The surface covered by this nanobody consisted mostly of loops, with a few helical residues and a little strand, on a short-chain dehydrogenase/reductase family protein from Pentapetalae. All structures and outcomes described here were predicted by a model, and none came from an experiment.

Target sequence, possibly a single domain: MENNPRSSSSLPLAGRVAIVTGATRGMGREIAIHLHSLGARVTINYVSSSSKAELLVQELNDSSQPKSAIAVRADVSDPDEINNLFDQTEQEFGSKVHIVVNCAGVLDPKYPSLSETTLEDFDKTFTINTRGSFLCCKEAAKRVMRGGGGRIIMMSTSMVGGLAPGYGVYAASKAAVETMVKVLAKELKGSRITANCVAPGPVATEMFFAGKSDEMVKICLQGLVLWGGSVSQRILPRLLGFWPVMVGNGSMVKLLEPMEALLSRK

Starting nanobody, 116 residues: QLQLVESGGGLVQAGGSMRLSCAASGSIYGSPFGWHRQAPGKQRELVAAIVDDRTKYDDSVKGRFTISRDNTKNTVYLQMNSLKVEDTAVYYCAREAVDVNGDIYWGQGTQVTVSS

Predicted starting complex, target first:
């Protein structure tokens, strides 16, 4: 049994190439590890934490999966660095990109009211969260493999629906991302590429149910990537249910329909 | 610049009560908060959590501790009743960032000592 333990060639994402931005910690790190465990070759993007990125790459490039991960520095707000991120990924793996997950982002830890937010903090938030997501979408739309079940995933926040005080500029920056992704999904019609946002909920509740939260992330990503070139309407509501968009004060979880279905209704 | 300031700790006899406060420098609305504790030589553990109107408690404190918040004062509270010697620990207020980075912002902690 030459494939025991599990060979990467038998795995759901064998032969696929993924870019994960902001991949050295938090959700981006967990997504990168999960995609790799499913057989994908993964580019670990970082900005400032080169040692964390290289350590993660060493952990992923074990003897059973050599050369399955690389680290590439890129500030997502810089168009040349985004272009190089895709170039390095394609060059090192000898393949076009199939999956792009943008987890790079910033949140002002002071939680200022809208009237107290400085122009500097506003610009920093929009430069990384909104301009950065735009540049990722722009490059992914040009470079993700067409016809092969490509996936473009941008991280939003439950605060777009939650509208909590202290999150004004952050939520606005992510609402702009959601709108851009909705438009991109229409533009990608016929390409076999889907574009979606994921809106993570509060992590403290996840830490209280830690194993459950980690399993929910894995189930959502596993379902999304196992369906490869197609996401049925029956599966997508379950995926969005694990990553709720908070509406109002966080008391209601609205399941987002697939972007294709949303576009056809209105 | 310190974002969370705990207060209200001190010495109390077993069976007594104490209320901890966590003053936040910005709005607490919509943010998840937790009280954690760390006894000497032990790992930090979650005691209670609150987000909006939902609360959760560790089994060891359920029925004795109550977490609450005041959005107008940007303050989270932990009311501790029927205190036991094993509740002795440094208590930390924590705020969870609602983003993909998973950041947790900690206060400096306040000591609670329960004497027999």
């Amino acid at each position: 049994m030459e494939n025991n333990p599990r060979s990467s060639s038998s795995l759901p994402l064998a032969g696929r190439v993924a870019i994960v931005t902001g991949a050295t910690r938090g959700m981006g790190r967990e997504i990168a590890i999960h995609l790799h465990s499913l057989g994908a070759r993964v580019t670990i993007n970082y900005v400032s934490s080169s040692s964390k990125a290289e350590l993660l790459v060493q952990e992923l490039n074990d003897s059973s999966q050599p050369k399955s991960a690389i680290a590439v520095r890129a500030d997502v707000s810089d168009p040349d660095e985004i272009n190089n991120l895709f170039d390095q990924t394609e060059q090192e793996f000898g393949s076009k990109v199939h999956i792009v997950v943008n987890c790079a982002g910033v949140l002002d830890p002071k939680y200022p009211s809208l009237s107290e937010t400085t122009l500097e903090d506003f610009d920093k938030t929009f430069t990384i969260n909104t301009r950065g997501s735009f540049l990722c979408c722009k490059e992914a739309a040009k470079r993700v493999m067409r016809g092969g079940g490509g996936r473009i995933i941008m991280m939003s926040t439950s605060m777009v629906g939650g509208l909590a005080p202290g999150y004004g500029v952050y939520a606005a920056s992510k609402a702009a991302v959601e709108t851009m992704v909705k438009v991109l999904a229409k533009e990608l019609k016929g390409s076999r590429i889907t574009a979606n946002c994921v809106a993570p909920g509060p992590v403290a509740t996840e830490m209280f149910f830690a194993g459950k939260s980690d399993e929910m992330v894995k189930i959502c990503l596993q379902g999304l990537v196992l369906w490869g070139g197609s996401v049925s309407q029956r599966i997508l509501p379950r995926l969005l249910g694990f990553w709720p968009v908070m509406v109002g004060n966080g008391s209601m979880v609205k399941l987002l329909e697939p972007m294709e279905a949303l576009l056809s209704r209105k | 610049q310190l974002q969370l300031v705990e207060s209200g700790g001190g010495l109390v006899q077993a069976g007594g009560s104490m209320r901890l406060s966590c003053a936040a420098s910005g709005s607490i609305y919509g943010s998840p908060f937790g009280w954690h504790r760390q006894a000497p030589g032990k790992q930090r553990e979650l005691v209670a959590a609150i987000v909006d109107d939902r609360t959760k408690y560790d089994d060891s404190v359920k029925g004795r501790f109550t977490i609450s918040r005041d959005n107008t004062k940007n303050t989270v509270y932990l009311q501790m009743n029927s205190l036991k010697v094993e509740d002795t620990a440094v208590y930390y207020c924590a705020r969870e960032a609602v983003d993909v980075n998973g950041d947790i912002y900690w206060g400096q902690g306040t000591q609670v000592t329960v004497s027999s």

Numbering ran sequentially along each chain, without an antibody scheme. In each round, a script made replacements in the parent sequence, meaning the best nanobody up to that point.

Round 1 tried Tyr105→Glu in CDR3, where the tyrosine rested against target Pro109. Upon this replacement, the complex was predicted to form far less readily. The nanobody could not be placed reliably, so any reason was tentative, but a charged carboxylate may have been a poor substitute for a ring against proline.

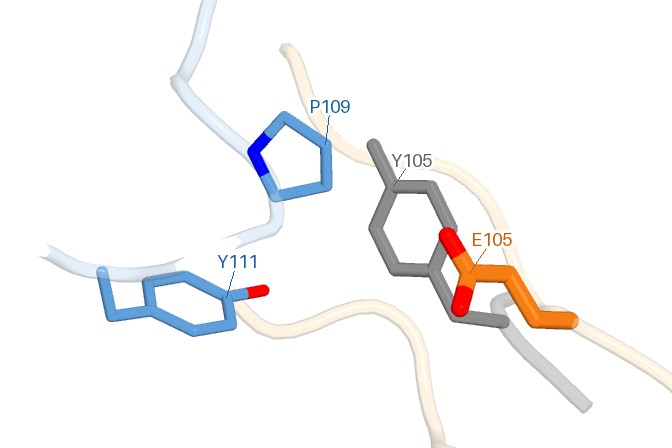
Tyr105→Glu with target Pro109 and Tyr111, showing the old side chain in gray, the new one in orange and target residues in blue. Throughout, dashed lines are the polar contacts of just the one model drawn; only those that persist from model to model count as bonds in the text.

Round 2 tried Ala97→Ser in CDR3, where the alanine only grazed target Leu107 and Tyr111. The takeaway was that predicted binding improved, and Ser97 entered the parent sequence. Serine made the same faint contacts, which did not explain the gain. Nearby, binder Asp99 reached target Tyr170, while binder Val98 left target Met159.

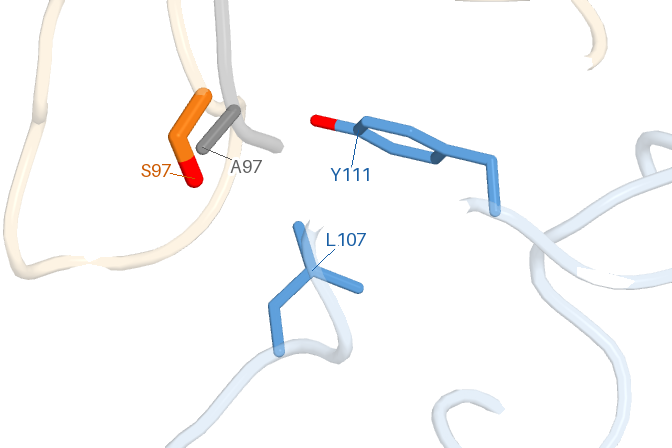
Ala97→Ser with target Leu107 and Tyr111.

Round 3 combined Pro32→Ser + Ile50→Trp + Thr55→Lys. The CDR1 proline lay against target Pro202 and Thr205, and both CDR2 residues brushed target Phe208. In the model, this variant looked like a far worse binder than the parent sequence. No dependable arrangement emerged. A looser CDR1, added bulk or a new charge could each have been responsible.

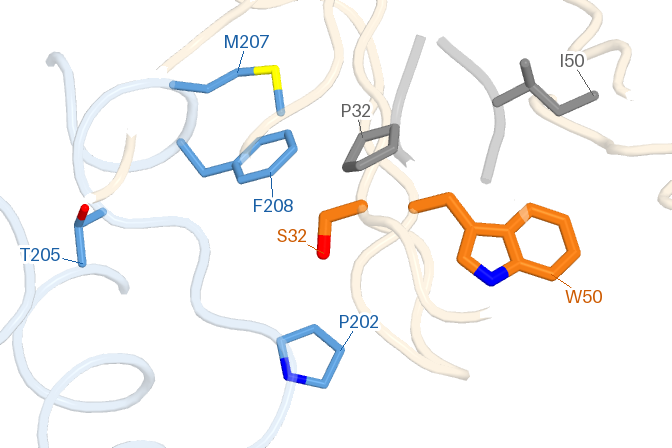
Pro32→Ser + Ile50→Trp with target Pro202, Thr205, Met207 and Phe208.

Round 4 tried Val100→Ala in CDR3. The valine touched target Met27, Cys103 and Met155, and shared a backbone-to-backbone hydrogen bond with that Met27. Upon this replacement, the complex was predicted to form more readily, and Ala100 was carried forward. Alanine kept the bond and the contact with target Cys103, while binder Lys56 gained a hydrogen bond to the backbone of target Met207. The smaller side chain perhaps let the loop settle more comfortably.

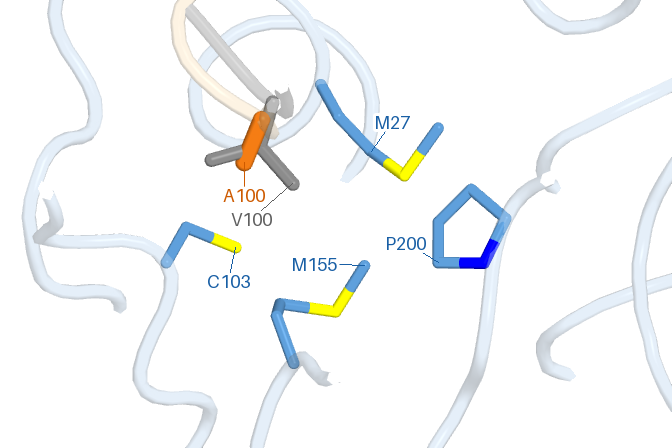
Val100→Ala with target Met27, Cys103, Met155 and Pro200.

Round 5 tried Gly30→Phe in CDR1, where the glycine skimmed target Met159, Tyr167 and Pro202. The takeaway was that predicted binding held about steady, so glycine stayed. The ring nestled against target Met159, Ala164 and Pro202, and neighbouring binder residues gained backbone hydrogen bonds. However, binder Pro32 and Val51 lost target Pro202, so gains and losses may have cancelled.

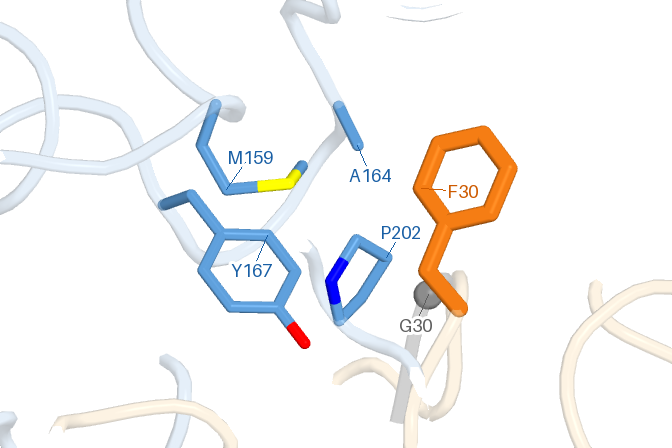
Gly30→Phe with target Met159, Ala164, Tyr167 and Pro202.

Round 6 tried Tyr29→Met in CDR1, where the tyrosine leaned on target Pro165. The modelled variant looked like neither a better nor a worse binder than the parent sequence, which was retained. Methionine covered the same proline, suggesting that this contact needed nonpolar surface more than an aromatic ring.

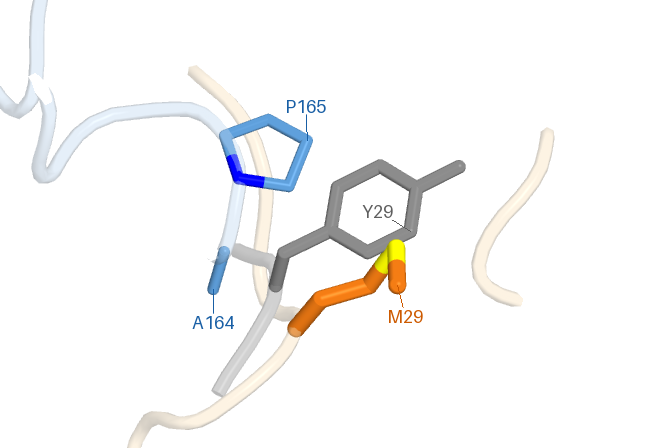
Tyr29→Met with target Ala164 and Pro165.

Round 7 tried Asn101→Phe in CDR3. The asparagine lay against target Arg25 and hydrogen-bonded to the backbone of target Gly105. With phenylalanine there, the complex was expected to form far less readily. The ring touched target Arg25, Gly105, Val106 and Leu107, but the hydrogen bond was gone. Broader packing apparently could not compensate for covering a polar backbone group without satisfying it.

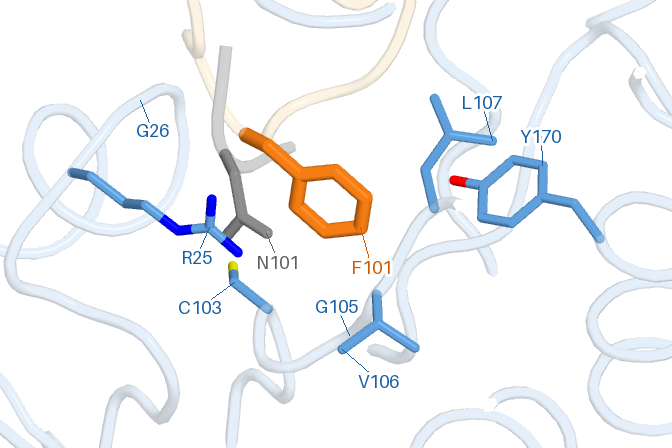
Asn101→Phe with target Arg25, Gly105, Val106, Leu107 and nearby residues.

Round 8 combined Ser31→Thr + Glu96→Tyr + Tyr105→Gln. In CDR1, the serine hydrogen-bonded to target Tyr167. In CDR3, the glutamate lay along target Thr205, Glu206 and Met207, bonding to the backbone of the latter two, and the tyrosine met target Pro109. The takeaway was that computed binding improved, and all three replacements joined the parent sequence.

Binder Thr31 kept the bond to target Tyr167, binder Tyr96 rested on target Thr205, and binder Gln105 hydrogen-bonded to the backbone of target Pro109. Binder Asp99 also gained a hydrogen bond to target Tyr170, and binder Val98 regained target Met159. The new polar contacts may have helped, but no single replacement could be credited.

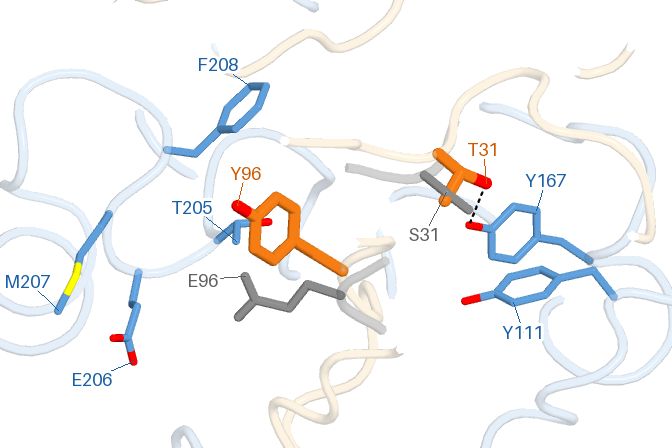
Glu96→Tyr + Ser31→Thr with target Tyr111, Tyr167 and Thr205 through Phe208.

Round 9 tried Ser97→Trp in CDR3, where the serine made only glancing contact with target Leu107 and Tyr111. In the prediction, the variant looked like a much poorer binder than the parent sequence. Its position on the target was uncertain. Since alanine and serine had both fitted, the large indole probably lacked room.

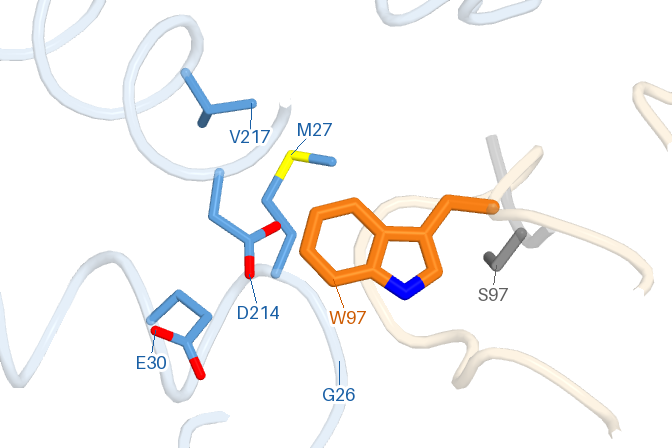
Ser97→Trp, with the old binder overlaid on the new pose, beside target Gly26, Met27, Glu30, Asp214 and Val217.

Round 10 tried Gly30→Arg in CDR1, where the glycine lightly touched target Met159, Ala164, Tyr167 and Pro202. Upon this replacement, the modelled complex formed far less readily. Arginine reached target Ala164 and bonded to the backbone of target Gly162, but the nanobody shifted and its Gln105 lost the bond to target Pro109. Phenylalanine had been tolerated earlier, so charge in this largely nonpolar patch seemed a likelier problem than size alone.

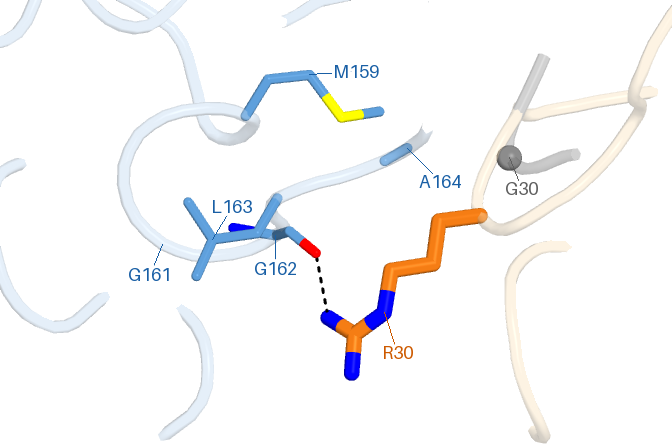
Gly30→Arg with target Met159 and Gly161 through Ala164.

Round 11 tried Thr31→Met in CDR1, where the threonine hydrogen-bonded to target Tyr167. The takeaway was that predicted binding deteriorated sharply. Methionine lay against target Tyr111 and Tyr167 without that bond, and binder Asp99 lost its bond to target Tyr170. The small hydroxyl-bearing side chains of serine and threonine appeared to suit this site better.

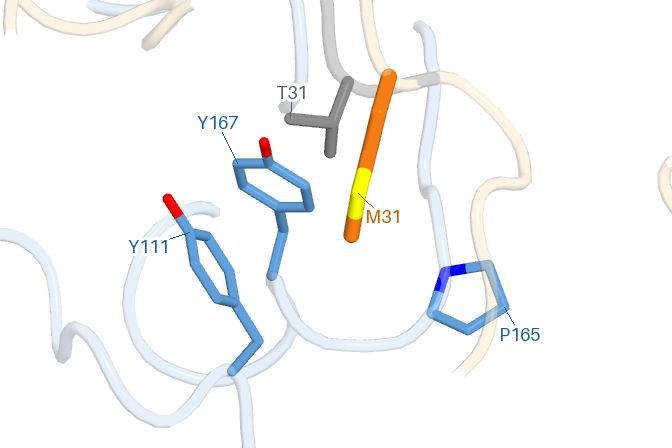
Thr31→Met with target Tyr111, Pro165 and Tyr167.

Round 12 tried Gln105→Ile in CDR3, where the glutamine bonded to the backbone of target Pro109. The computed variant looked like a far worse binder than the parent sequence. Isoleucine found no lasting partner, the nanobody moved, and its Thr31 lost the bond to target Tyr167. Taken with glutamate's result, this suggested a preference for a long, uncharged side chain able to donate a hydrogen bond, as tyrosine and glutamine both were.

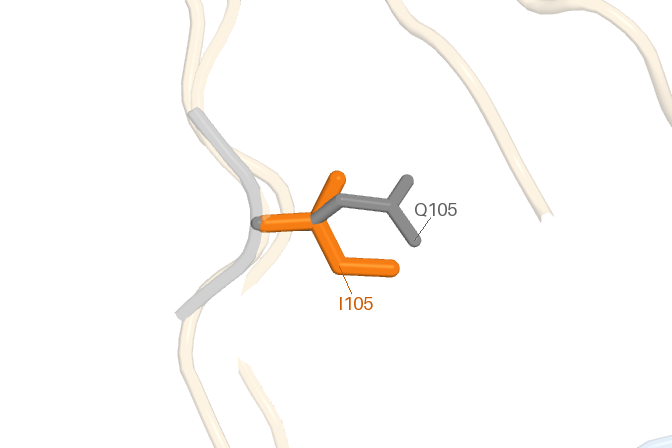
Gln105→Ile, with the old binder overlaid on the new pose and no target residue near enough to draw.

Round 13 combined Ser27→Arg + Arg95→Tyr + Asp103→Ser. The CDR1 serine touched target Pro165, while in CDR3 the arginine lay on target Tyr111 and the aspartate formed a salt bridge with target Arg25. Upon these replacements, the complex was predicted to form far less readily. In a shifted arrangement, binder Arg27 only skirted target Tyr111, Ser113 and Glu116, binder Tyr95 hydrogen-bonded to that Tyr111, and binder Ser103 had no consistent contact. The lost salt bridge was a plausible cause, though it was never tested alone.

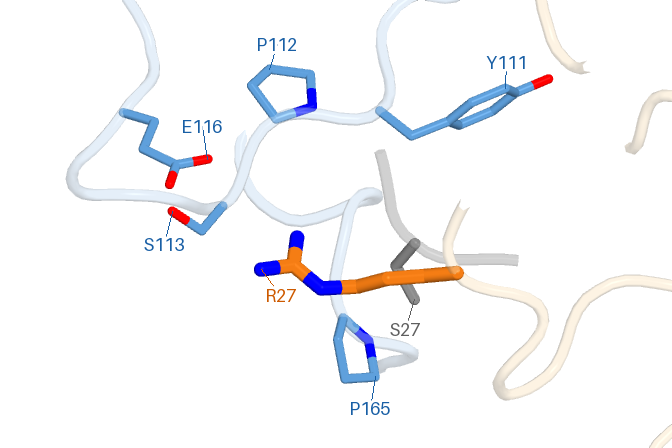
Ser27→Arg with target Tyr111, Pro112, Ser113, Glu116 and Pro165.

Round 14 combined Thr31→Ile + Phe33→Met + Val51→Met. In CDR1, the threonine bonded to target Tyr167 and the phenylalanine had no regular target partner, while the CDR2 valine touched target Pro202. The takeaway was that modelled binding deteriorated greatly. Binder Ile31 met target Tyr111, binder Met33 stayed unengaged, and binder Met51 kept target Pro202 as the nanobody shifted. The missing hydroxyl echoed round 11, although the other replacements may have contributed.

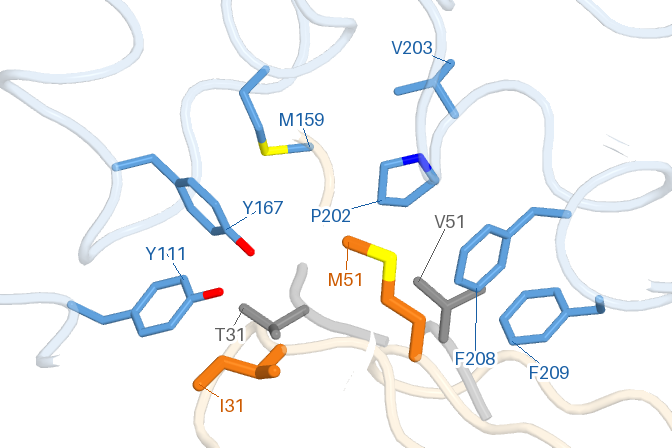
Val51→Met + Thr31→Ile with target Tyr111, Tyr167, Pro202 and nearby residues.

Round 15 combined Tyr29→Asp + Thr31→Ile + Lys56→Arg. In CDR1, the tyrosine covered target Ala164 and Pro165 and the threonine bonded to target Tyr167, while the CDR2 lysine grazed target Ala210. In the model, this variant looked like a much weaker binder than the parent sequence. The nanobody moved, and its Arg56 reached target Glu206, but its Asp29 lost steady contact and its Ile31 hardly met target Tyr167. Lost nonpolar cover and the missing hydroxyl could both have mattered.

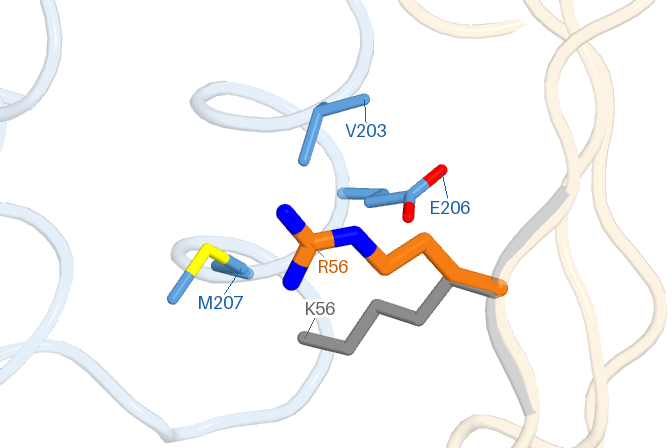
Lys56→Arg, with the old binder overlaid on the new pose, beside target Val203, Glu206 and Met207.

The best design overall came from round 8 and carried Ser31→Thr + Glu96→Tyr + Ala97→Ser + Val100→Ala + Tyr105→Gln. It was predicted to bind far better than the starting nanobody, with moderate confidence in its interface.

Final nanobody: QLQLVESGGGLVQAGGSMRLSCAASGSIYGTPFGWHRQAPGKQRELVAAIVDDRTKYDDSVKGRFTISRDNTKNTVYLQMNSLKVEDTAVYYCARYSVDANGDIQWGQGTQVTVSS

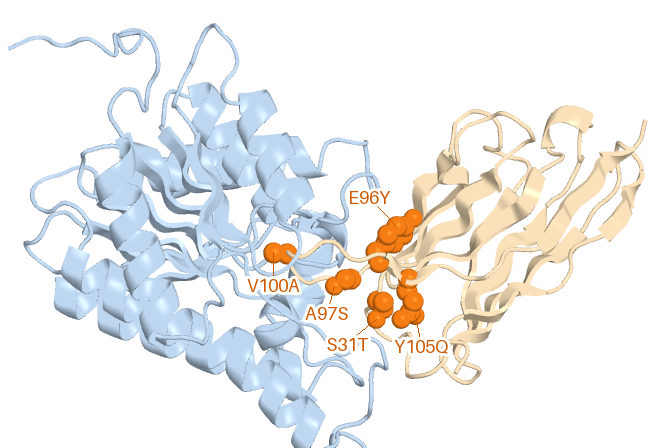
The whole final complex, with the target in pale blue, the binder in pale orange and side chains differing from the start as orange spheres.

The predictions favored an interface carried mainly by CDR3, with small residues at binder positions 97 and 100, the latter bonded through its backbone to target Met27. Binder Asn101 and Gln105 offered neutral amides to the target backbone, binder Asp99 bonded to target Tyr170, and binder Asp103 paired with target Arg25, although neither aspartate was varied alone. In CDR1, they favored a small hydroxyl side chain at position 31 facing target Tyr167, and accepted tyrosine or methionine at 29 over target Pro165. The binder changes to avoid were great bulk at 97, arginine at 30, glutamate or isoleucine at 105, and trading the hydrogen bonds at 31 or 101 for hydrophobic packing.